# Swapping side chains in a minibinder for a DUF2934 protein

The target is a DUF2934 domain-containing protein from an Acidobacteriota bacterium.

Target sequence: MVGKPRHRRRNMDILTTIPVRLNGPDSIAPLLENVRQRIARRAYENFIERGAVYGHDLDNWLDAEREFIIKPFAETHTEGKDVFVEVILPKIELTNVAVHVAPRQFVISSDPDEDGLQLCQVIDLPVEISLASVDAEKLDKAIYISAGVASHE

Starting binder: MRGLSREEAREVGERAWARAERMGLPPYDQYLFVFRELADLAARRGLISPDEKRAVLRRLEAFRDR

The predicted pose of the binder on its target:
Amino acid sequence: MVGKPRHRRRNMDILTTIPVRLNGPDSIAPLLENVRQRIARRAYENFIERGAVYGHDLDNWLDAEREFIIKPFAETHTEGKDVFVEVILPKIELTNVAVHVAPRQFVISSDPDEDGLQLCQVIDLPVEISLASVDAEKLDKAIYISAGVASHE
Amino acid sequence: MRGLSREEAREVGERAWARAERMGLPPYDQYLFVFRELADLAARRGLISPDEKRAVLRRLEAFRDR
Repeated sequence: MVGKPRHRRRNMDILTTIPVRLNGPDSIAPLLENVRQRIARRAYENFIERGAVYGHDLDNWLDAEREFIIKPFAETHTEGKDVFVEVILPKIELTNVAVHVAPRQFVISSDPDEDGLQLCQVIDLPVEISLASVDAEKLDKAIYISAGVASHE
Repeated sequence: MRGLSREEAREVGERAWARAERMGLPPYDQYLFVFRELADLAARRGLISPDEKRAVLRRLEAFRDR
């Protein structure tokens, strides 16, 4: 049973948590464009495999997205002047997990694996945040992100 | 020729993809370009009506709405 050893709790967090790479907002558009390109190519393949039957075109896209893109569970809440996001990662191996930070969103990504499977989740934020205040740490299969609300709003 | 075989659809689609990539289109627009080329072929062969082609393309363009 987890007790309340404040000193031990901080030591455990330091020893078992690792920093998560933070990327600036300029990284978001290229990431999403690449993901969409991969989805588009697979949607085309689905269309061909289904015998080029019309009426399923949106399904082809959605099926491709579901095949390649892991969208982990994420929960956002605000507390005072801070925003907190918890992201629950799948139990599979993920390469180069990163958090991309913009004034009103986070994007969680990984590199695609050999099957093309990758993490990519856009998380809209309820308020504008201070980019310089963002911190992200991973513990076990969770990413914990914190940010301060931007003072001018 | 009665229908659009998977082999023919793939040949036409691959050429259309190559053209869309050379045009520098964003990924969803590449998909729309390729699909339009295939839908045009299917319509010319009577596999779909012009109204069916327009309806499907309208749906795909609405989904692009970004």

All structures and binding effects here are model predictions, and experiments might show something different.

## 1. P27L and F35L

Compared with the starting design, our first parent, the predicted outcome for P27L with F35L is a loss. Both swaps put leucine into the binder's second helix. Neither design docks convincingly, so there are no reliable contacts to tell us which swap matters.

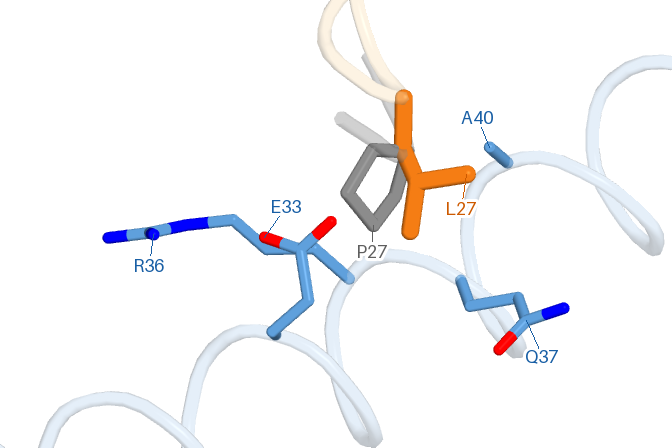
P27L near target Glu33, Arg36, Gln37 and Ala40, with the old side chain gray, the new one orange and target residues blue. Here and below, any dashes link polar atoms that lie close in one sampled model; some don't hold up in repeat predictions, and the text doesn't count them.

## 2. G13A and L60F

Introducing G13A and L60F lowers predicted affinity. The swaps add a methyl group to the binder's first helix and an aromatic ring to its third. The binding mode stays uncertain, and the two effects can't be separated.

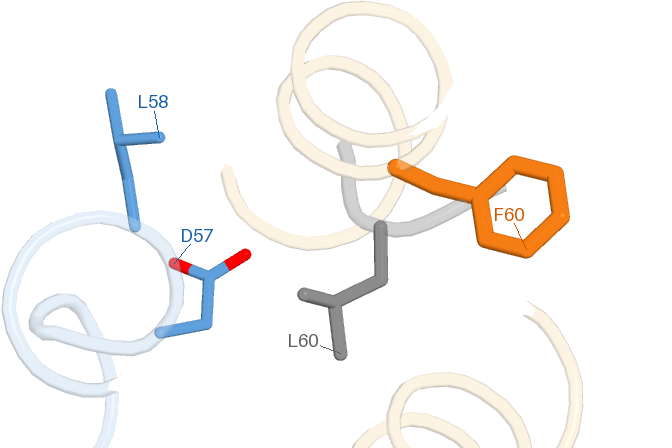
L60F with target Asp57 and Leu58.

## 3. L38Y

For L38Y, the model reports essentially unaltered binding. Tyrosine brings a ring and a hydroxyl to the second helix, but the binder still has no well-defined place on the target. The parent stays.

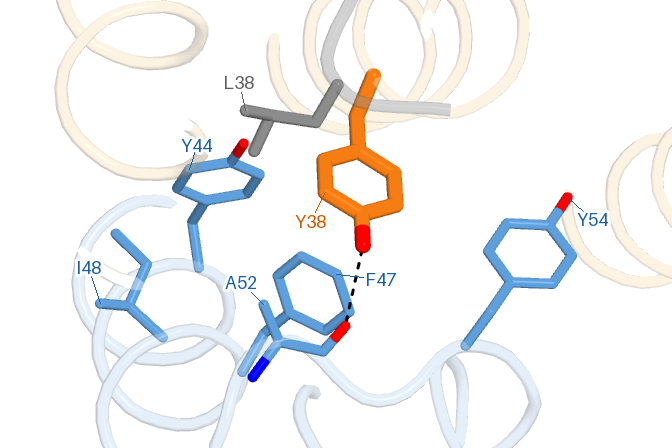
L38Y among target Tyr44, Phe47, Ile48, Ala52 and Tyr54.

## 4. E14R

Judged against the parent, the E14R variant's predicted hold is looser. This swap turns a negative charge on the first helix positive. With docking unresolved, we can't trace the loss to a particular partner.

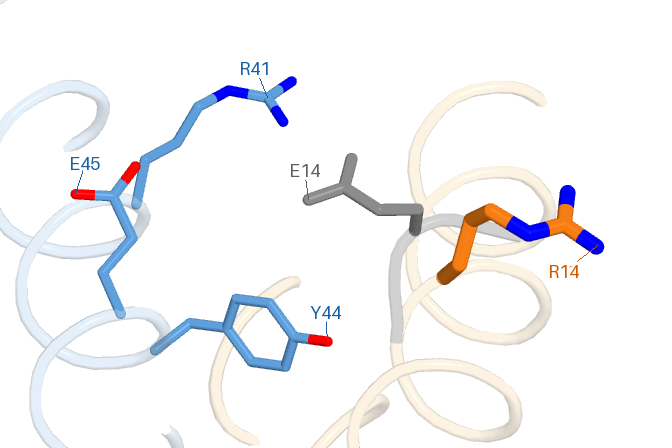
E14R with target Arg41, Tyr44 and Glu45.

## 5. A9G

The computed effect of A9G on binding is neutral. Glycine removes a methyl group from the first helix and generally makes helices more flexible. The placement remains uncertain, and we continue with the starting design.

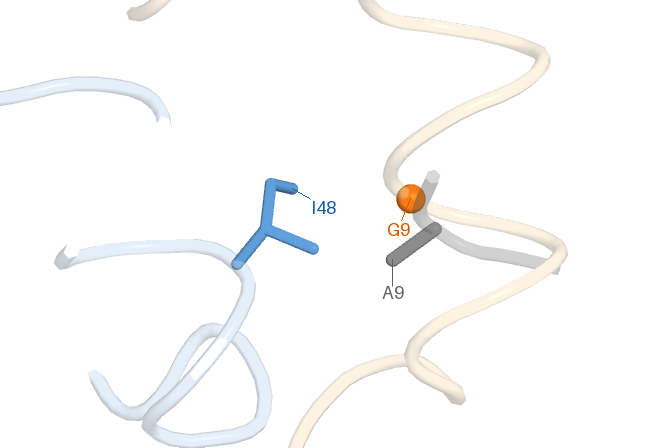
A9G beside target Ile48.

## 6. F35M

The model classes F35M as strongly affinity-enhancing. The binder now settles into a credible position, with Met35, on the second helix, resting against target Phe47 and Tyr54 and its backbone hydrogen-bonding to Tyr54.

Methionine is hydrophobic but unbranched and flexible, so it may fit between these rings where a rigid phenylalanine cannot. Branched leucine brought no such gain in variant 1, though it came with a second swap. F35M becomes the parent.

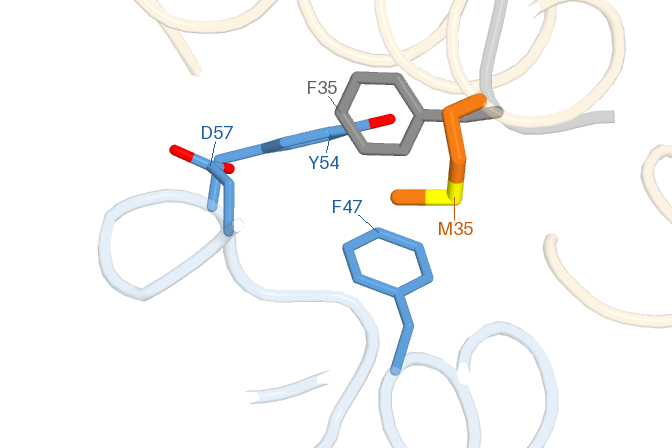
F35M with target Phe47, Tyr54 and Asp57.

## 7. L4N

Relative to this parent, L4N comes out as a predicted loss. Leu4, in the binder's opening loop, grazes target Gly51 and Ala52, whereas the polar asparagine makes no lasting contact. Binder Leu38 gains a backbone hydrogen bond to target Tyr54, apparently without compensating. Even a light nonpolar touch may help steady this end of the binder.

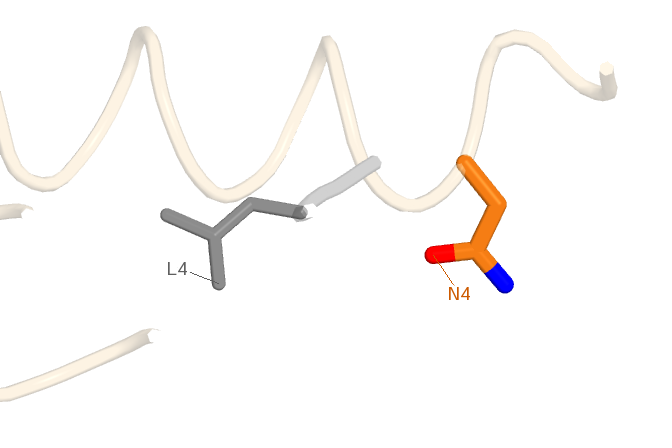
L4N, with the old binder laid onto the new pose and no target residue close enough to draw.

## 8. R10L and A39H

Introducing R10L and A39H raises predicted affinity by a large margin. On the first helix, Arg10 had a salt bridge to target Glu45 and a backbone hydrogen bond to Tyr44. Leu10 trades these for a hydrophobic contact with Ile48. On the second helix, Ala39 leaned on target Tyr54 and bonded to it through the backbone, while His39 hydrogen-bonds to Asp57.

Other binder residues adjust. Tyr31 leaves target Tyr44 for Asp57, touching it and hydrogen-bonding to its backbone. Met35 picks up Tyr44 and loses its bond to Tyr54, and Glu14 no longer sits near the like-charged target Glu45. Each new side chain plausibly suits its partner, but neither can take sole credit. Both carry forward.

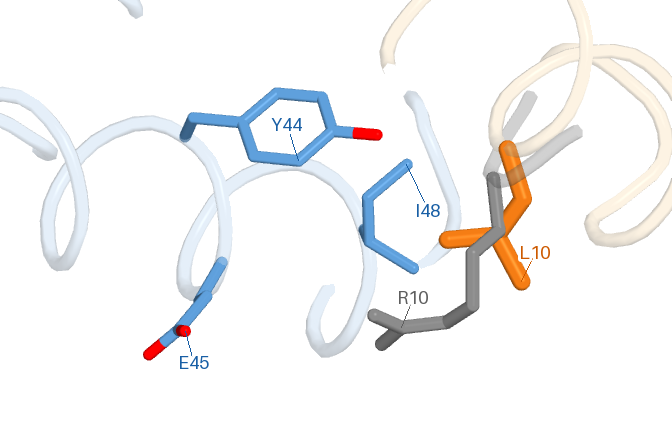
R10L with target Tyr44, Glu45 and Ile48.

## 9. Y31F

For Y31F, the model reports severely impaired binding. This second-helix swap removes only a hydroxyl. Phenylalanine still lies against target Ala43, Asp57 and Trp61, but the hydrogen bond to the Asp57 backbone is gone. Since the ring keeps its partners, that bond looks like a key anchor.

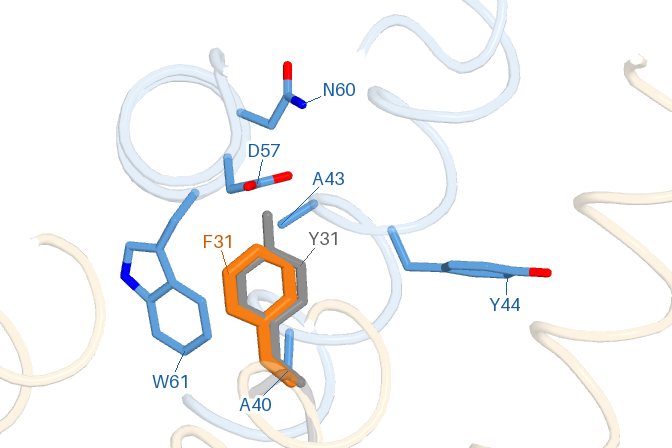
Y31F among target Ala40, Ala43, Tyr44, Asp57, Asn60 and Trp61.

## 10. L38E

Judged against the parent, the L38E variant's predicted hold is firmer. Leu38 sat against target Tyr44 and Phe47. Glutamate keeps both contacts and adds a hydrogen bond to Tyr44, probably because its carbon stem can lie along the rings while its tip accepts the bond.

Elsewhere on the binder, Ala9 gains a backbone hydrogen bond to Tyr44 and His39 nestles against Asp57. Glu14 loses a salt bridge to target Arg41 and a hydrogen bond to Tyr44, and Met35 also lets go of Tyr44. L38E joins the parent.

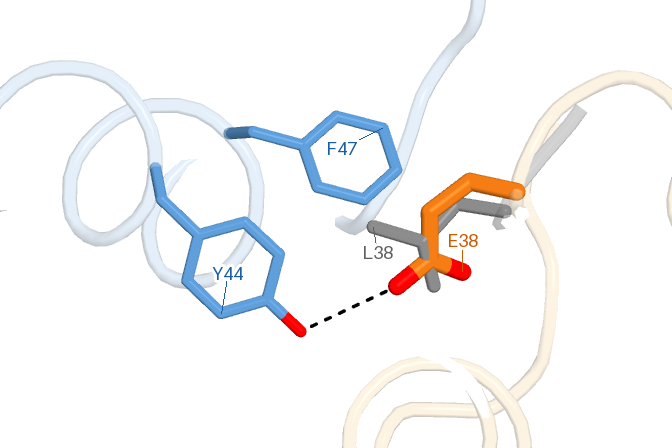
L38E with target Tyr44 and Phe47.

## 11. I48L

The predicted effect of I48L on binding is neutral. The binder's own Ile48 sits in a loop against target Tyr54, and leucine makes the same contact. The site seems indifferent to where this hydrophobic side chain branches. The parent keeps isoleucine.

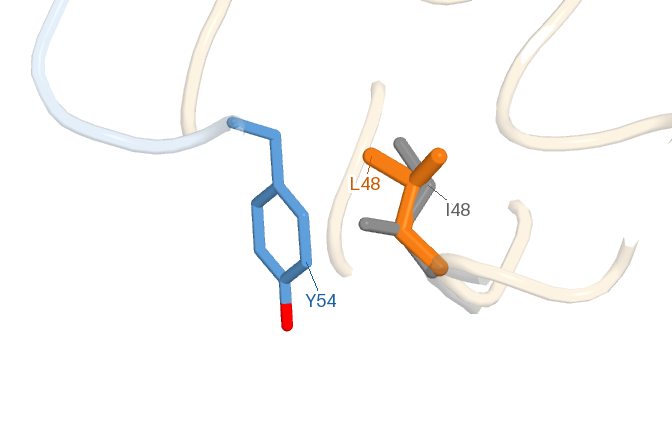
Binder swap I48L beside target Tyr54.

## 12. L10W and E38I

The model classes L10W with E38I as strongly affinity-reducing. Trp10 retains leucine's contact with target Ile48 and adds a backbone hydrogen bond to Tyr44. Ile38 still touches Phe47, but loses both the contact and the hydrogen bond that glutamate made with Tyr44.

Binder Ala9 also loses its bond to Tyr44, His39 eases off Asp57, and Leu4 switches its backbone bond from Ala52 to Tyr54. Glu14 regains its links to Arg41 and Tyr44. Losing glutamate's grip is a plausible cause, but tryptophan's bulk may contribute too.

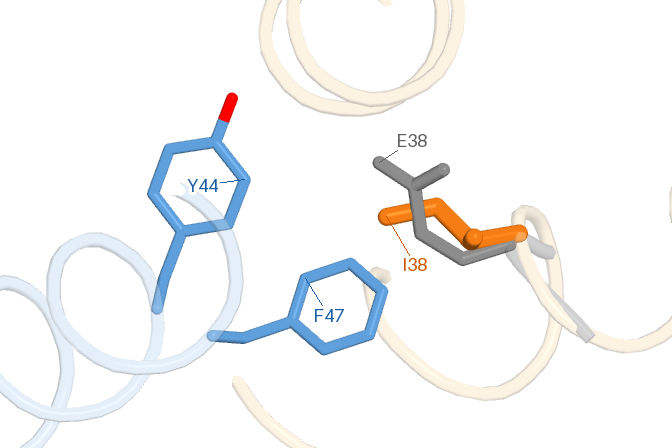
E38I with target Tyr44 and Phe47.

## 13. L10F

Against the parent, the predicted outcome for L10F is a loss. Phe10 forms a backbone hydrogen bond to target Tyr44 but gives up leucine's contact with Ile48. Binder Ala9 and Glu38 lose their bonds to Tyr44, and His39 loses its close fit against Asp57, although Glu14 recovers its salt bridge to Arg41.

Several of these shifts also appeared in the tryptophan variant, suggesting that a large ring here disturbs the surrounding interface.

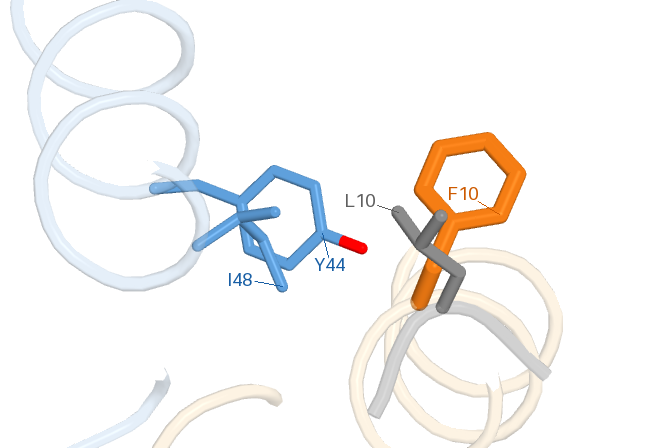
L10F with target Tyr44 and Ile48.

## 14. L47M

Introducing L47M leaves predicted affinity about where it was. Binder Leu47 is a loop residue that only brushes target Tyr54, and methionine does the same. Exchanging hydrophobic side chains at the fringe seems to matter little, and the parent stands.

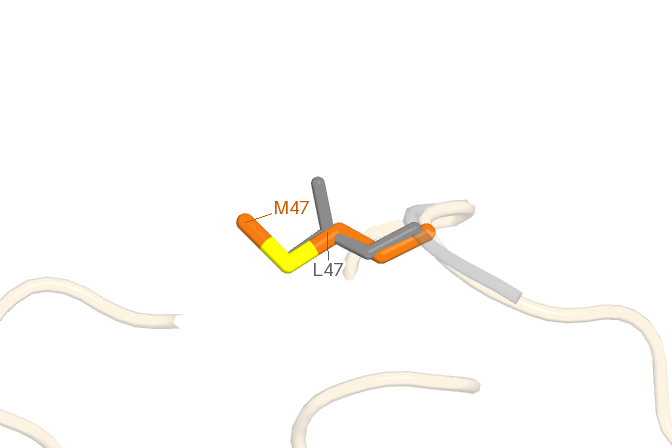
L47M, with no target residue close enough to draw.

## 15. L47E and F63L

For L47E with F63L, the model reports badly impaired binding. Glu47 remains only lightly in touch with target Tyr54. On the third helix, Phe63 covered target Leu58 and Leu62, whereas the smaller leucine meets Leu58 and Trp61. Binder His39 also loses its snug contact with Asp57.

The ring may cover the two leucines better, or a charge may unsettle the binder's loop. This pair can't distinguish those explanations.

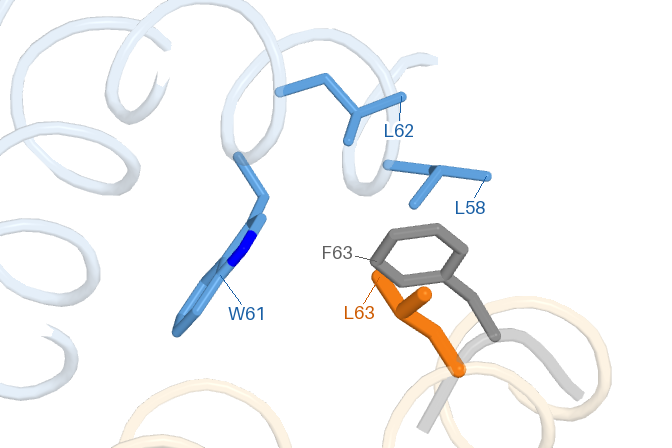
F63L with target Leu58, Trp61 and Leu62.

## 16. G13L

Judged against the parent, the G13L variant's predicted hold is far looser. Gly13, on the first helix, just skims target Tyr44, and with leucine there the model can no longer place the binder reliably. Glycine probably leaves room for the target's ring. The loss with alanine in variant 2 fits that idea, although that swap wasn't made alone.

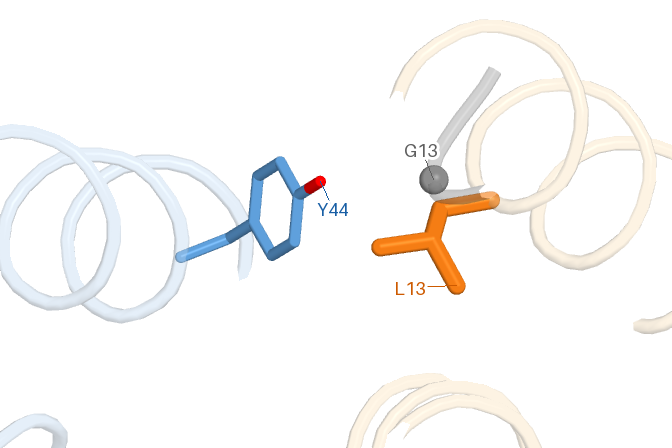
G13L beside target Tyr44.

## What this target wants

The best design is variant 10, which carries R10L, F35M, L38E and A39H. It has a confidently modelled interface and far better predicted binding than the starting design.

Final binder: MRGLSREEALEVGERAWARAERMGLPPYDQYLFVMREEHDLAARRGLISPDEKRAVLRRLEAFRDR

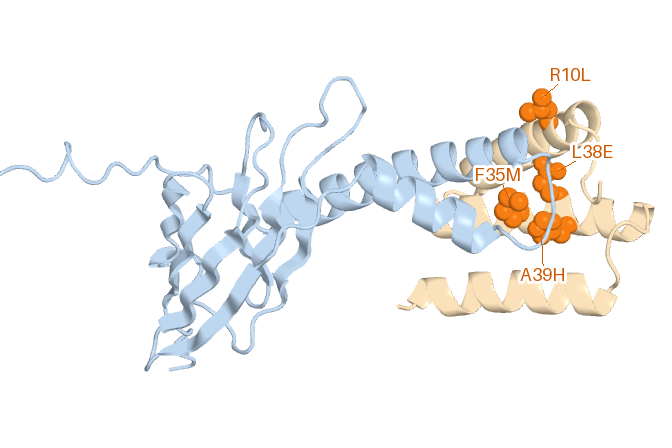
The final complex, with the target pale blue, the binder pale orange and side chains that differ from the start as orange spheres.

The predictions favor an interface centered on the binder's second helix. Position 31 wants tyrosine, with its ring against target Ala43 and Trp61 and its hydroxyl available to the Asp57 backbone. Position 35 favors flexible methionine against Phe47, and position 38 a glutamate that both touches and hydrogen-bonds to Tyr44. Histidine at 39 offers a polar partner for Asp57, though it was never introduced alone.

On the first helix, the model favors leucine at 10 against target Ile48 and glycine at 13 beside Tyr44. Around the edges, keep Leu4 near the target's Gly51 and Ala52, and an aliphatic residue at binder position 48 against Tyr54. Phe63, over target Leu58 and Leu62, is worth retaining on less direct evidence, while position 47 accepts leucine or methionine.

The predictions argue against removing the Tyr31 hydroxyl, adding bulk at 13, placing an aromatic ring at 10 or putting asparagine at 4. The binder's Glu14 salt bridge to target Arg41 appears less worth protecting than the hydrogen bonds that its Ala9 and Glu38 make to Tyr44.